Designing a minibinder against NirD

The target was the nitrite reductase small subunit NirD, from Bacillaceae.

Target sequence: MKQTIDSQLTKLSSLEELPVQVGKNIVVGDHDLAVFRLQNGQVKAVENKCPHKQGPLAEGMISGEYVFCPLHDWKIDLTTGDVQKPDDGCVRAYPVKVIDGEVYIEL

Starting binder sequence: GVSVEDVAEEIVRDGARTVEELYRVIRDWLIENGIVSEEDIRRNPRMMRDFLEDIEKERDEERRLRRLALFLDWWVRRYRRRNQ

This is the structural model for those sequences.
Amino acid sequence: MKQTIDSQLTKLSSLEELPVQVGKNIVVGDHDLAVFRLQNGQVKAVENKCPHKQGPLAEGMISGEYVFCPLHDWKIDLTTGDVQKPDDGCVRAYPVKVIDGEVYIEL
Amino acid sequence: GVSVEDVAEEIVRDGARTVEELYRVIRDWLIENGIVSEEDIRRNPRMMRDFLEDIEKERDEERRLRRLALFLDWWVRRYRRRNQ
């Protein structure tokens, strides 16, 4: 059995519902997301739970294109989902598209 | 009440510039207004250092004010949730 895998666009919210530089926790199906509207106009989405101790990344402090987990200061790259040194690990990063003021992710 | 934007303007007007000066003024404001304890601030040393170094390097006053206000707002929002 052959299966074709396509990117799926799932709507998260309108862009206007995302405060600039403040993360928002959005749950879609089984995905618990931290969604960030950055000062530079980009929107990023990653898993909400920090790989260390499950800290809520949506509540973290945004720094450029990174977020610091509020519990133990782990720095996560919002594009790749990679934890920055000296710590170690990653979260899933979800590609984001903004189309006509609406925010979508690829699951 | 006093907005985080007003506080950021006061910090800049009063001339706090270096990492040490900014840390002291921000720490004192957060504690004096009952937002955090000293222990709360020490929980996030990397975030604090990253932010303060970024502000120390910023030459544009308007960007400095905006960044300071966002940072103060983060502390207020984070610790308001603990009290609720």

All structures and binding outcomes here were computed, and none was measured in an experiment.

1. The first change was Asn44→Val, in the binder loop before helix 4. The asparagine lay against target Asp73 and hydrogen-bonded to it and to the backbone of target Pro70. In the presence of valine, predicted binding appeared greatly diminished. The binder could no longer be placed reliably, perhaps because a branched, nonpolar side chain offered nothing to these polar groups. The starting sequence remained the working design.

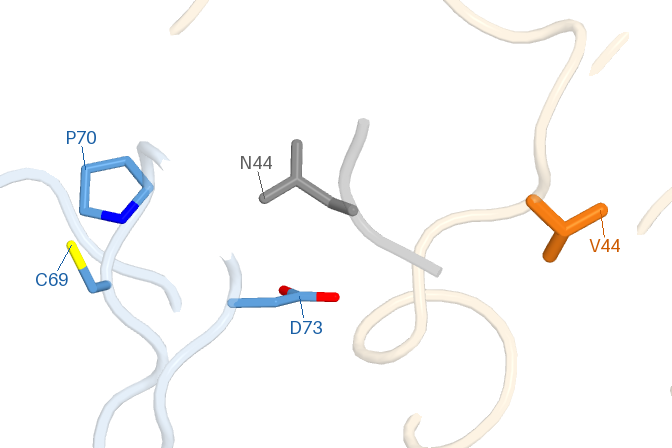
Asn44→Val laid onto the earlier pose, with the old side chain in gray, the new one in orange and target Cys69, Pro70 and Asp73 in blue. Each close-up shows one of several predicted models, with close polar atoms joined by dashes; the text follows the consensus of the predictions, so the two can differ.

2. This variant combined Arg43→Asn in helix 3 with Arg78→Phe in helix 5. Arg43 only grazed target Asp73, whereas Arg78 formed a salt bridge with target Glu59 and rested on target Pro70. The predicted consequence was severely weakened binding. No dependable complex emerged. Removing positive charge near acidic target residues may have hurt, but the two changes could not be separated.

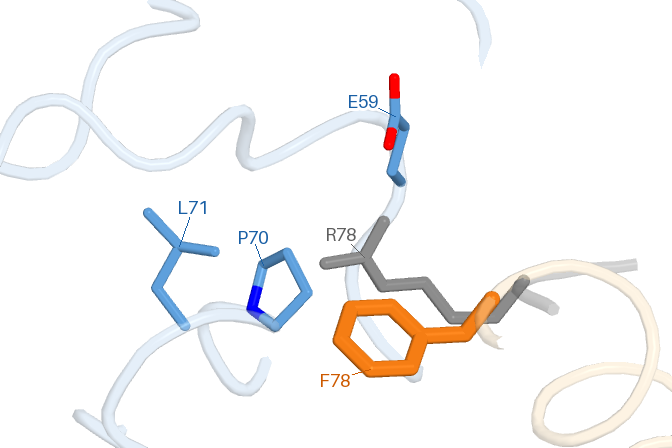
Arg78→Phe with target Glu59, Pro70 and Leu71.

3. Arg46→Gln in helix 4 came with Phe71→Tyr in helix 5. Arg46 lay along target Asp73 and Pro86, hydrogen-bonded through its backbone to Asp73 and paired with target Asp87, while Phe71 leaned on target Met61. Together the changes made for a far worse predicted binder, with no clear docking position. Either the lost salt bridge or a new hydroxyl at a hydrophobic contact could have been responsible.

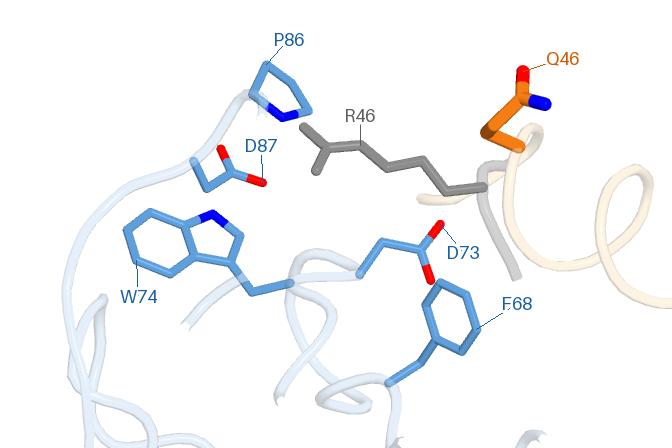
Arg46→Gln laid onto the earlier pose, with target Phe68, Asp73, Trp74, Pro86 and Asp87.

4. Pro45→Arg replaced a residue at the start of helix 4 that made only glancing contact with target Asp73. With arginine there, modelled binding appeared diminished, and the binder's placement became uncertain. So light a contact hardly explained the loss. Proline often suits the first turn of a helix, and it may have held its neighbours in position.

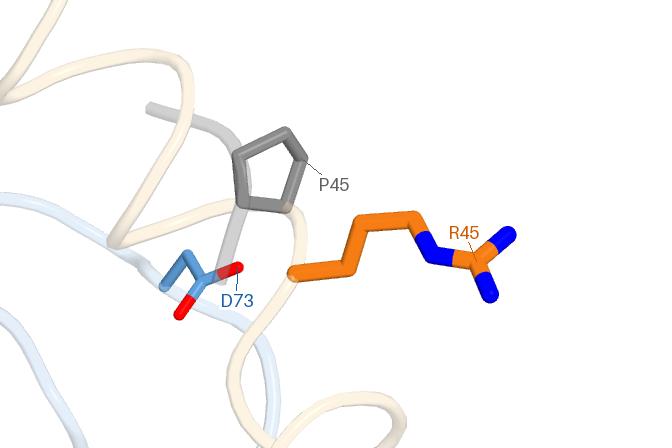
Pro45→Arg beside target Asp73.

5. Pro45→His put an aromatic, polar side chain in place of the same proline at the edge of target Asp73. The computed consequence was greatly weakened binding, again without a trustworthy arrangement of the chains. That two quite different replacements both did poorly suggested that proline's constraint on the backbone was what mattered.

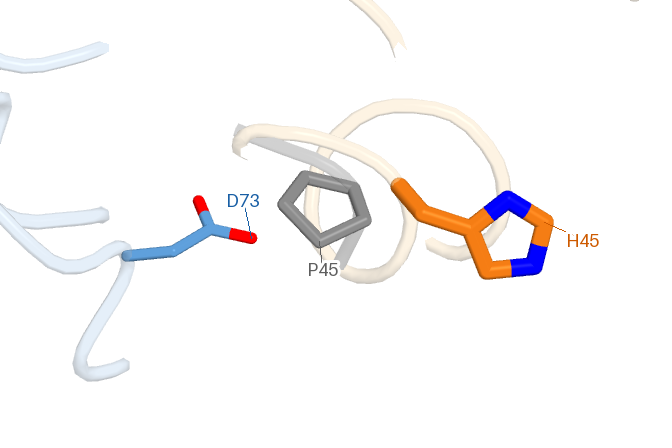
Pro45→His beside target Asp73.

6. Arg46→Tyr changed only the helix 4 arginine that ran along target Asp73 and Pro86 to reach target Asp87. This made for a much worse binder in the prediction, with no well-defined binding mode. Tyrosine is neutral and its ring rigid, so it probably could not replace a flexible cation between acidic residues.

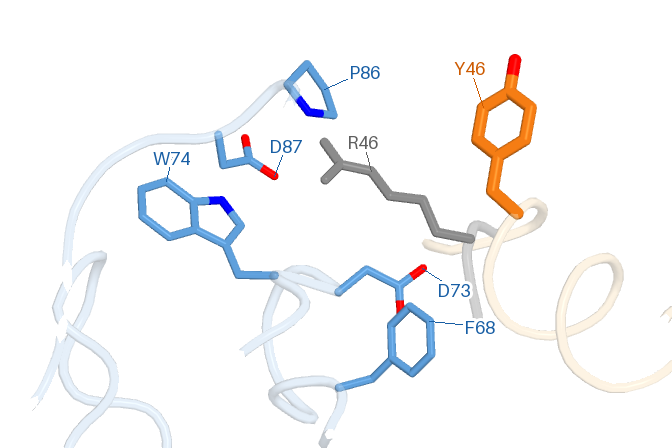
Arg46→Tyr laid onto the earlier pose, with target Phe68, Asp73, Trp74, Pro86 and Asp87.

7. Asn44→His replaced the loop asparagine that hydrogen-bonded to target Asp73 and the backbone of target Pro70. In its presence, predicted binding appeared greatly enhanced, and this variant became the working design. His44 kept a hydrogen bond to Asp73 and now rested against Pro70 instead of bonding to its backbone. Elsewhere, binder Arg81 lost its salt bridge to target Glu59. The compact imidazole plausibly suited the site by offering both a flat face to the proline and a donor to the carboxylate.

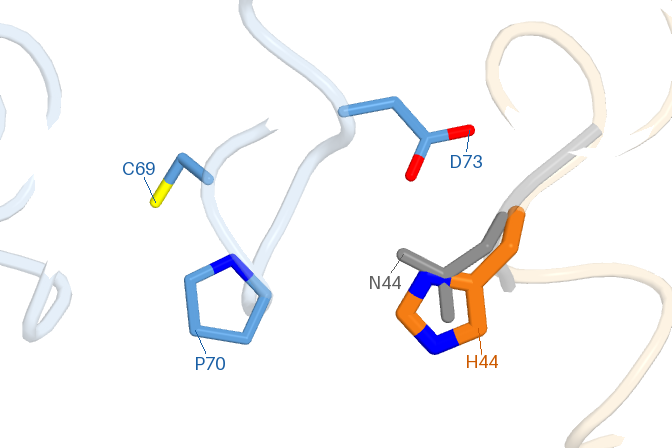
Asn44→His with target Cys69, Pro70 and Asp73.

8. Asp50→Asn neutralized a helix 4 residue that hydrogen-bonded to target Ser63, sat against target Phe68 and formed a salt bridge with target Lys75. The predicted consequence was essentially preserved binding, and the change was not kept. Asn50 retained the Ser63 and Phe68 contacts without the salt bridge, which suggested that the charge was dispensable when shape and polarity were conserved.

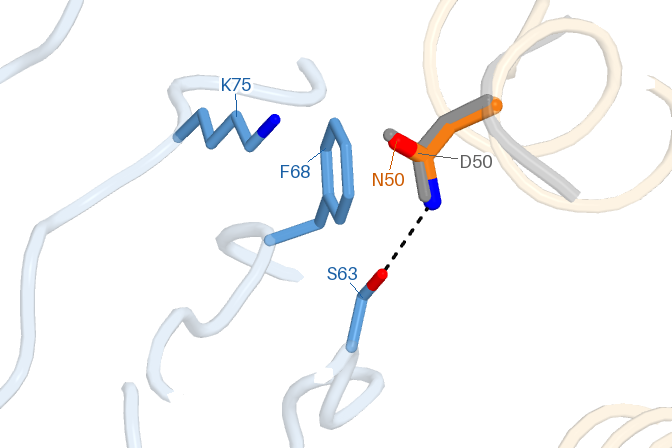
Asp50→Asn with target Ser63, Phe68 and Lys75.

9. Asp54→Arg reversed the charge a turn further along helix 4, where the aspartate hydrogen-bonded to target Ser63. It made for a worse predicted binder. Arg54 merely brushed target Ser63 and Gly64, and binder His44 lost its hydrogen bond to target Asp73. A short acceptor probably matched the serine better than a long cation did.

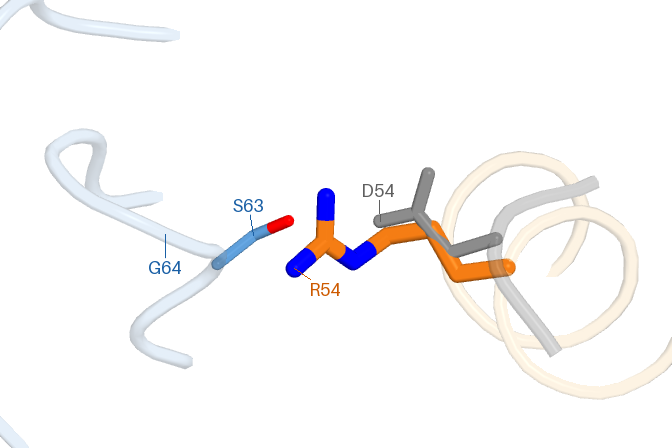
Asp54→Arg with target Ser63 and Gly64.

10. Asp50→Ser shortened the helix 4 side chain that met target Ser63, Phe68 and Lys75. With serine present, computed binding appeared sharply diminished. Ser50 kept only the Phe68 contact, and the hydrogen bond from binder His44 to target Asp73 also disappeared. Since asparagine had been tolerated, lost charge alone was an unlikely cause. Serine was more probably too small to fill this position.

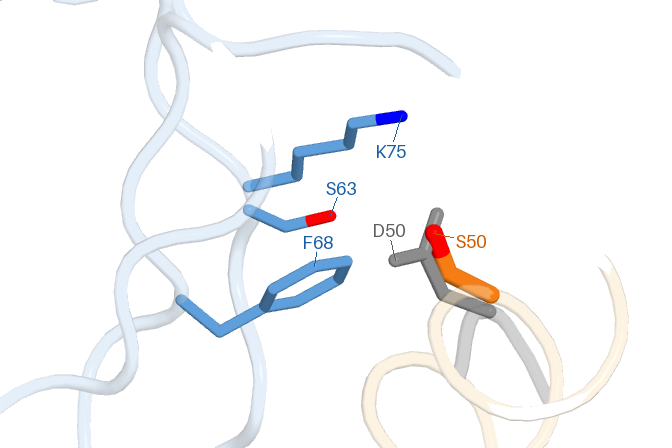
Asp50→Ser with target Ser63, Phe68 and Lys75.

11. His44→Trp enlarged the loop residue that rested on target Pro70 and hydrogen-bonded to target Asp73. The modelled consequence was much weaker binding, and no reliable complex was found. Tryptophan also has a ring and a donor, so its bulk was the likely problem. Taken with the valine result, this pointed to a site favoring a polar side chain of moderate size.

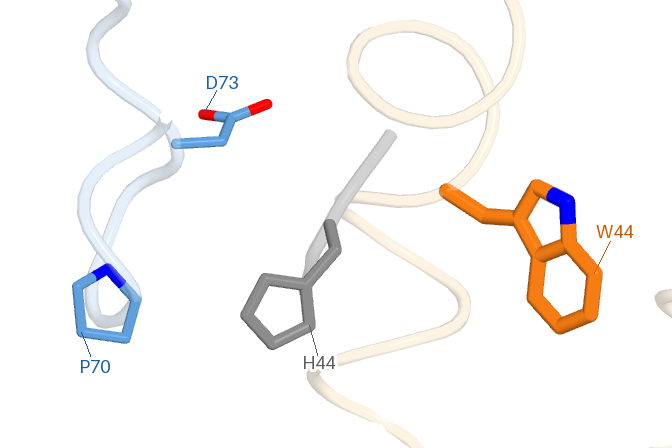
His44→Trp with target Pro70 and Asp73.

12. Phe51→Val trimmed a helix 4 residue that had no persistent contact with the target. It made for a better predicted binder and was carried into the working design. Val51 only skimmed target Met61, Ile62 and Ser63, but other contacts shifted. Binder Arg46 gained contact with target Phe68, a salt bridge to target Asp73 and a hydrogen bond to that residue's backbone. Meanwhile binder His44 lost its contacts with target Pro70 and Asp73, and binder Asp50 its hydrogen bond to Ser63. The smaller side chain may have let helix 4 settle differently, making the benefit indirect.

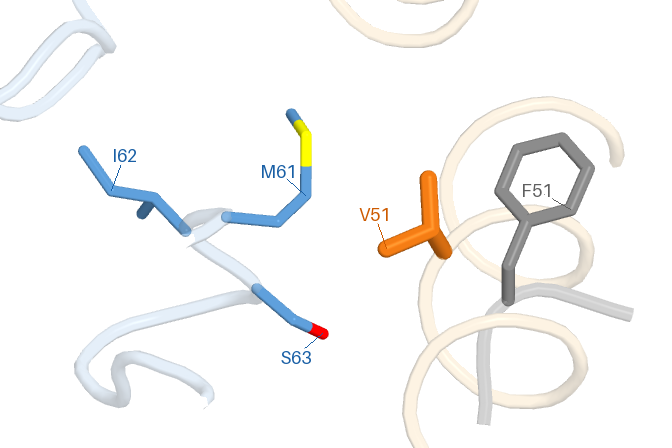
Phe51→Val with target Met61, Ile62 and Ser63.

13. Arg78→Asp reversed a charge in helix 5, where the arginine by now hydrogen-bonded to the backbone of target Pro70. Predicted binding appeared largely unaffected, and the arginine stayed. Asp78 scarcely reached Pro70, while binder Val51 settled against target Met61. Either the hydrogen bond contributed little or the added packing offset its loss.

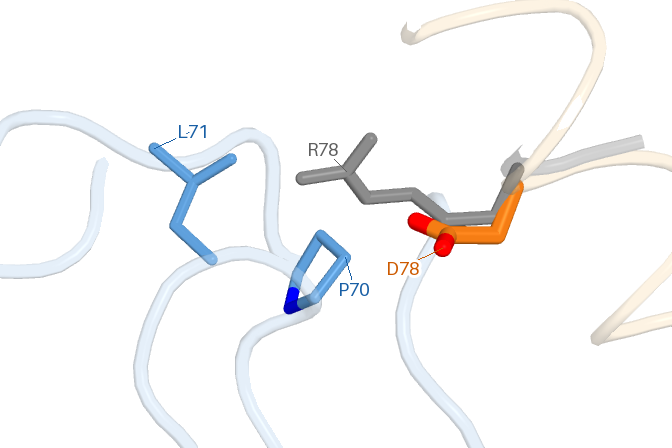
Arg78→Asp with target Pro70 and Leu71.

14. Asp6→Glu lengthened an acidic side chain in helix 1 that made no lasting target contact. The computed consequence was preserved binding, and the change was not carried forward. Glu6 likewise stayed clear of the target, so this conservative swap presumably left the interface alone.

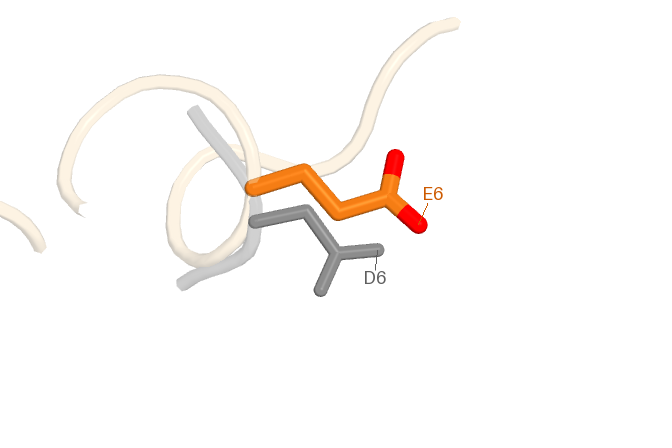
Asp6→Glu, with no target residue near enough to be drawn.

15. Met47→Asp changed a helix 4 residue whose side chain lay against target Met61 and Phe68 and whose backbone hydrogen-bonded to target Asp73. It made for a far worse predicted binder that could not be docked with any certainty. Aspartate probably both removed hydrophobic packing and put a charge against a nonpolar patch, close to the like charge of Asp73.

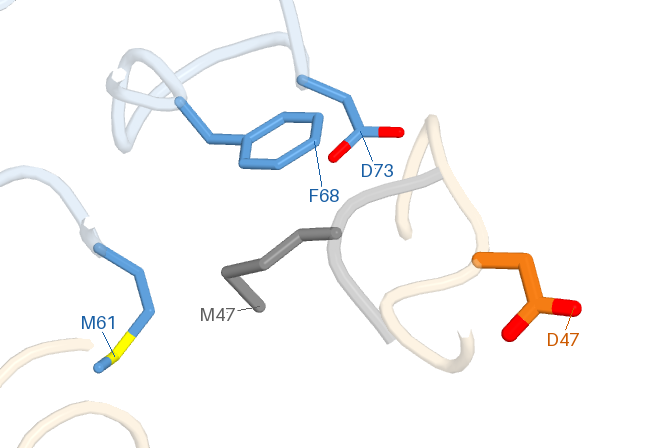
Met47→Asp laid onto the earlier pose, with target Met61, Phe68 and Asp73.

16. Arg63→Tyr and Arg67→Leu were made together in helix 5. Binder Arg63 rested against target Gln39, and Arg67 lightly touched target Gln21 and Gln39. In their presence, modelled binding appeared enhanced, and both joined the working design. Tyr63 kept the Gln39 contact and added a hydrogen bond to Gln21, Leu67 only grazed Gln21, and binder Val51 closed onto target Met61. Tyrosine's ring and hydroxyl plausibly suited these neutral amides, although neither change was tested alone.

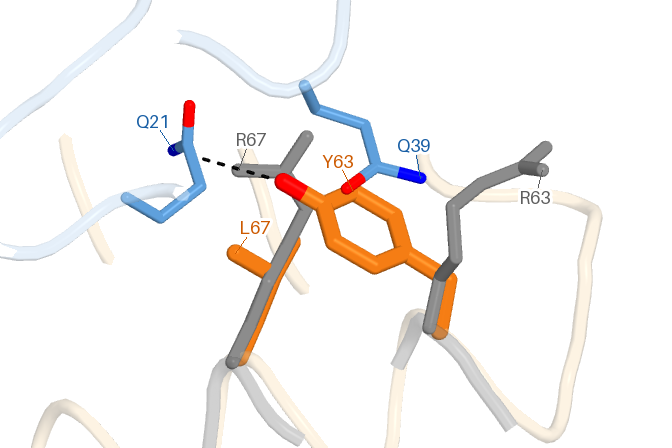
Arg63→Tyr and Arg67→Leu with target Gln21 and Gln39.

17. Asp50→Trp in helix 4 was paired with Trp74→Leu in helix 5. Asp50 contacted target Phe68 and formed a salt bridge with target Lys75, while binder Trp74 covered target Met61 and Pro70 and hydrogen-bonded to the backbone of target Glu59. The predicted consequence was drastically weakened binding, with the binder's position unresolved. Crowding at position 50, loss of the indole's broad face and donor at position 74, or both could have accounted for it.

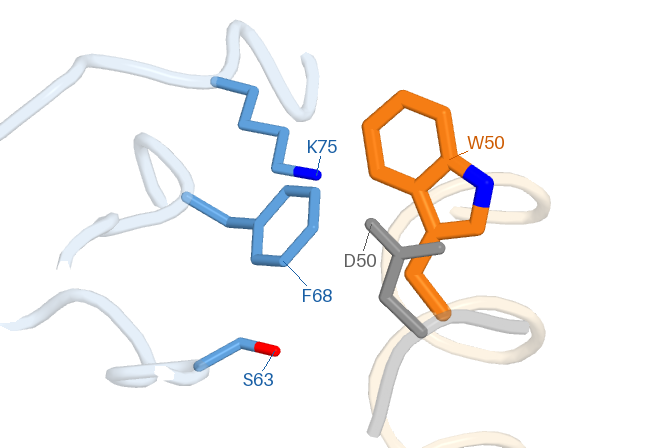
Asp50→Trp with target Ser63, Phe68 and Lys75.

18. Asp54→Ser shortened and neutralized the helix 4 residue that hydrogen-bonded to target Ser63. It made for a worse predicted binder and was not kept. Ser54 hardly reached Ser63, which bonded to binder Asp50 instead. Binder Leu70 and Trp74 gained contacts with target Gln21 and Gly60, respectively, but binder Arg46 left target Phe68 and binder Arg78 lost its bond to the target Pro70 backbone. Both replacements of Asp54 had now given up its hydrogen bond, suggesting that the carboxylate helped seat the helix.

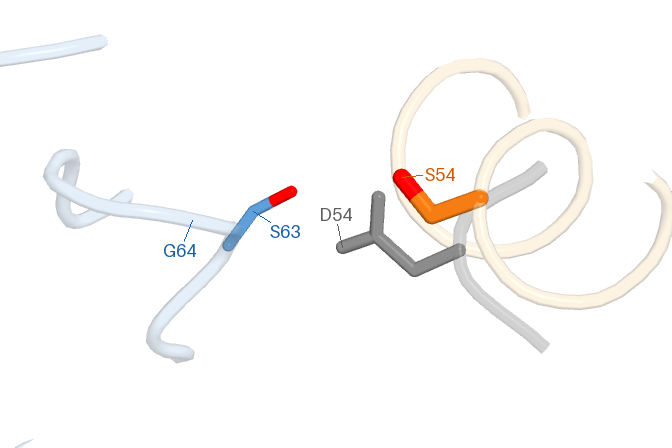
Asp54→Ser with target Ser63 and Gly64.

The best design overall was variant 16, carrying Asn44→His, Phe51→Val, Arg63→Tyr and Arg67→Leu. It was predicted to bind far better than the starting design, with a confidently modelled interface.

Final binder sequence: GVSVEDVAEEIVRDGARTVEELYRVIRDWLIENGIVSEEDIRRHPRMMRDVLEDIEKERDEEYRLRLLALFLDWWVRRYRRRNQ

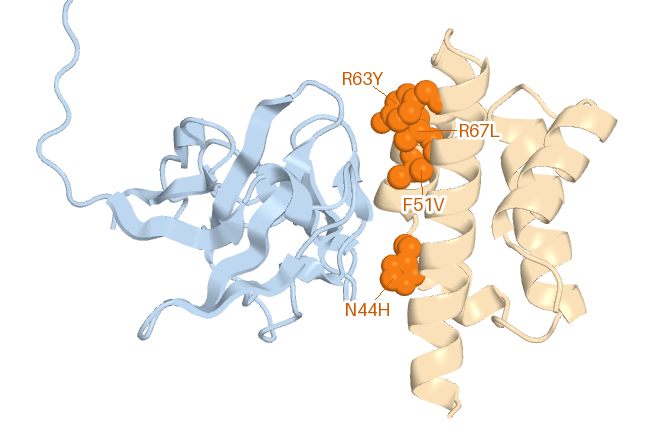
The whole final complex, with the target in pale blue, the binder in pale orange and the side chains that differ from the start as orange spheres.

Taken together, the predictions favored a binder that covered target Met61 and Phe68 with nonpolar side chains and met the surrounding polar groups with partners of suitable size. Binder Met47, Val51, Phe71 and Trp74 supplied that cover, though the last two were changed only in pairs, and valine did better than phenylalanine at 51. Target Asp73 and Asp87 favored arginine at binder position 46, preceded by proline at 45. Histidine was the best residue tried at 44, although its direct contacts did not persist.

Around this core, the predictions favored aspartate or asparagine at binder position 50 and aspartate at 54, facing target Ser63. They also favored binder Tyr63 with Leu67 near target Gln21 and Gln39. Binder Arg66 and Arg78 hydrogen-bonded to the target backbone at Val20 and Pro70, respectively, but the former was never varied and the latter tolerated aspartate. The changes to avoid in the binder, on these predictions, were valine or tryptophan at 44, loss of Pro45 or Arg46, aspartate at 47, serine at 50, and arginine or serine at 54.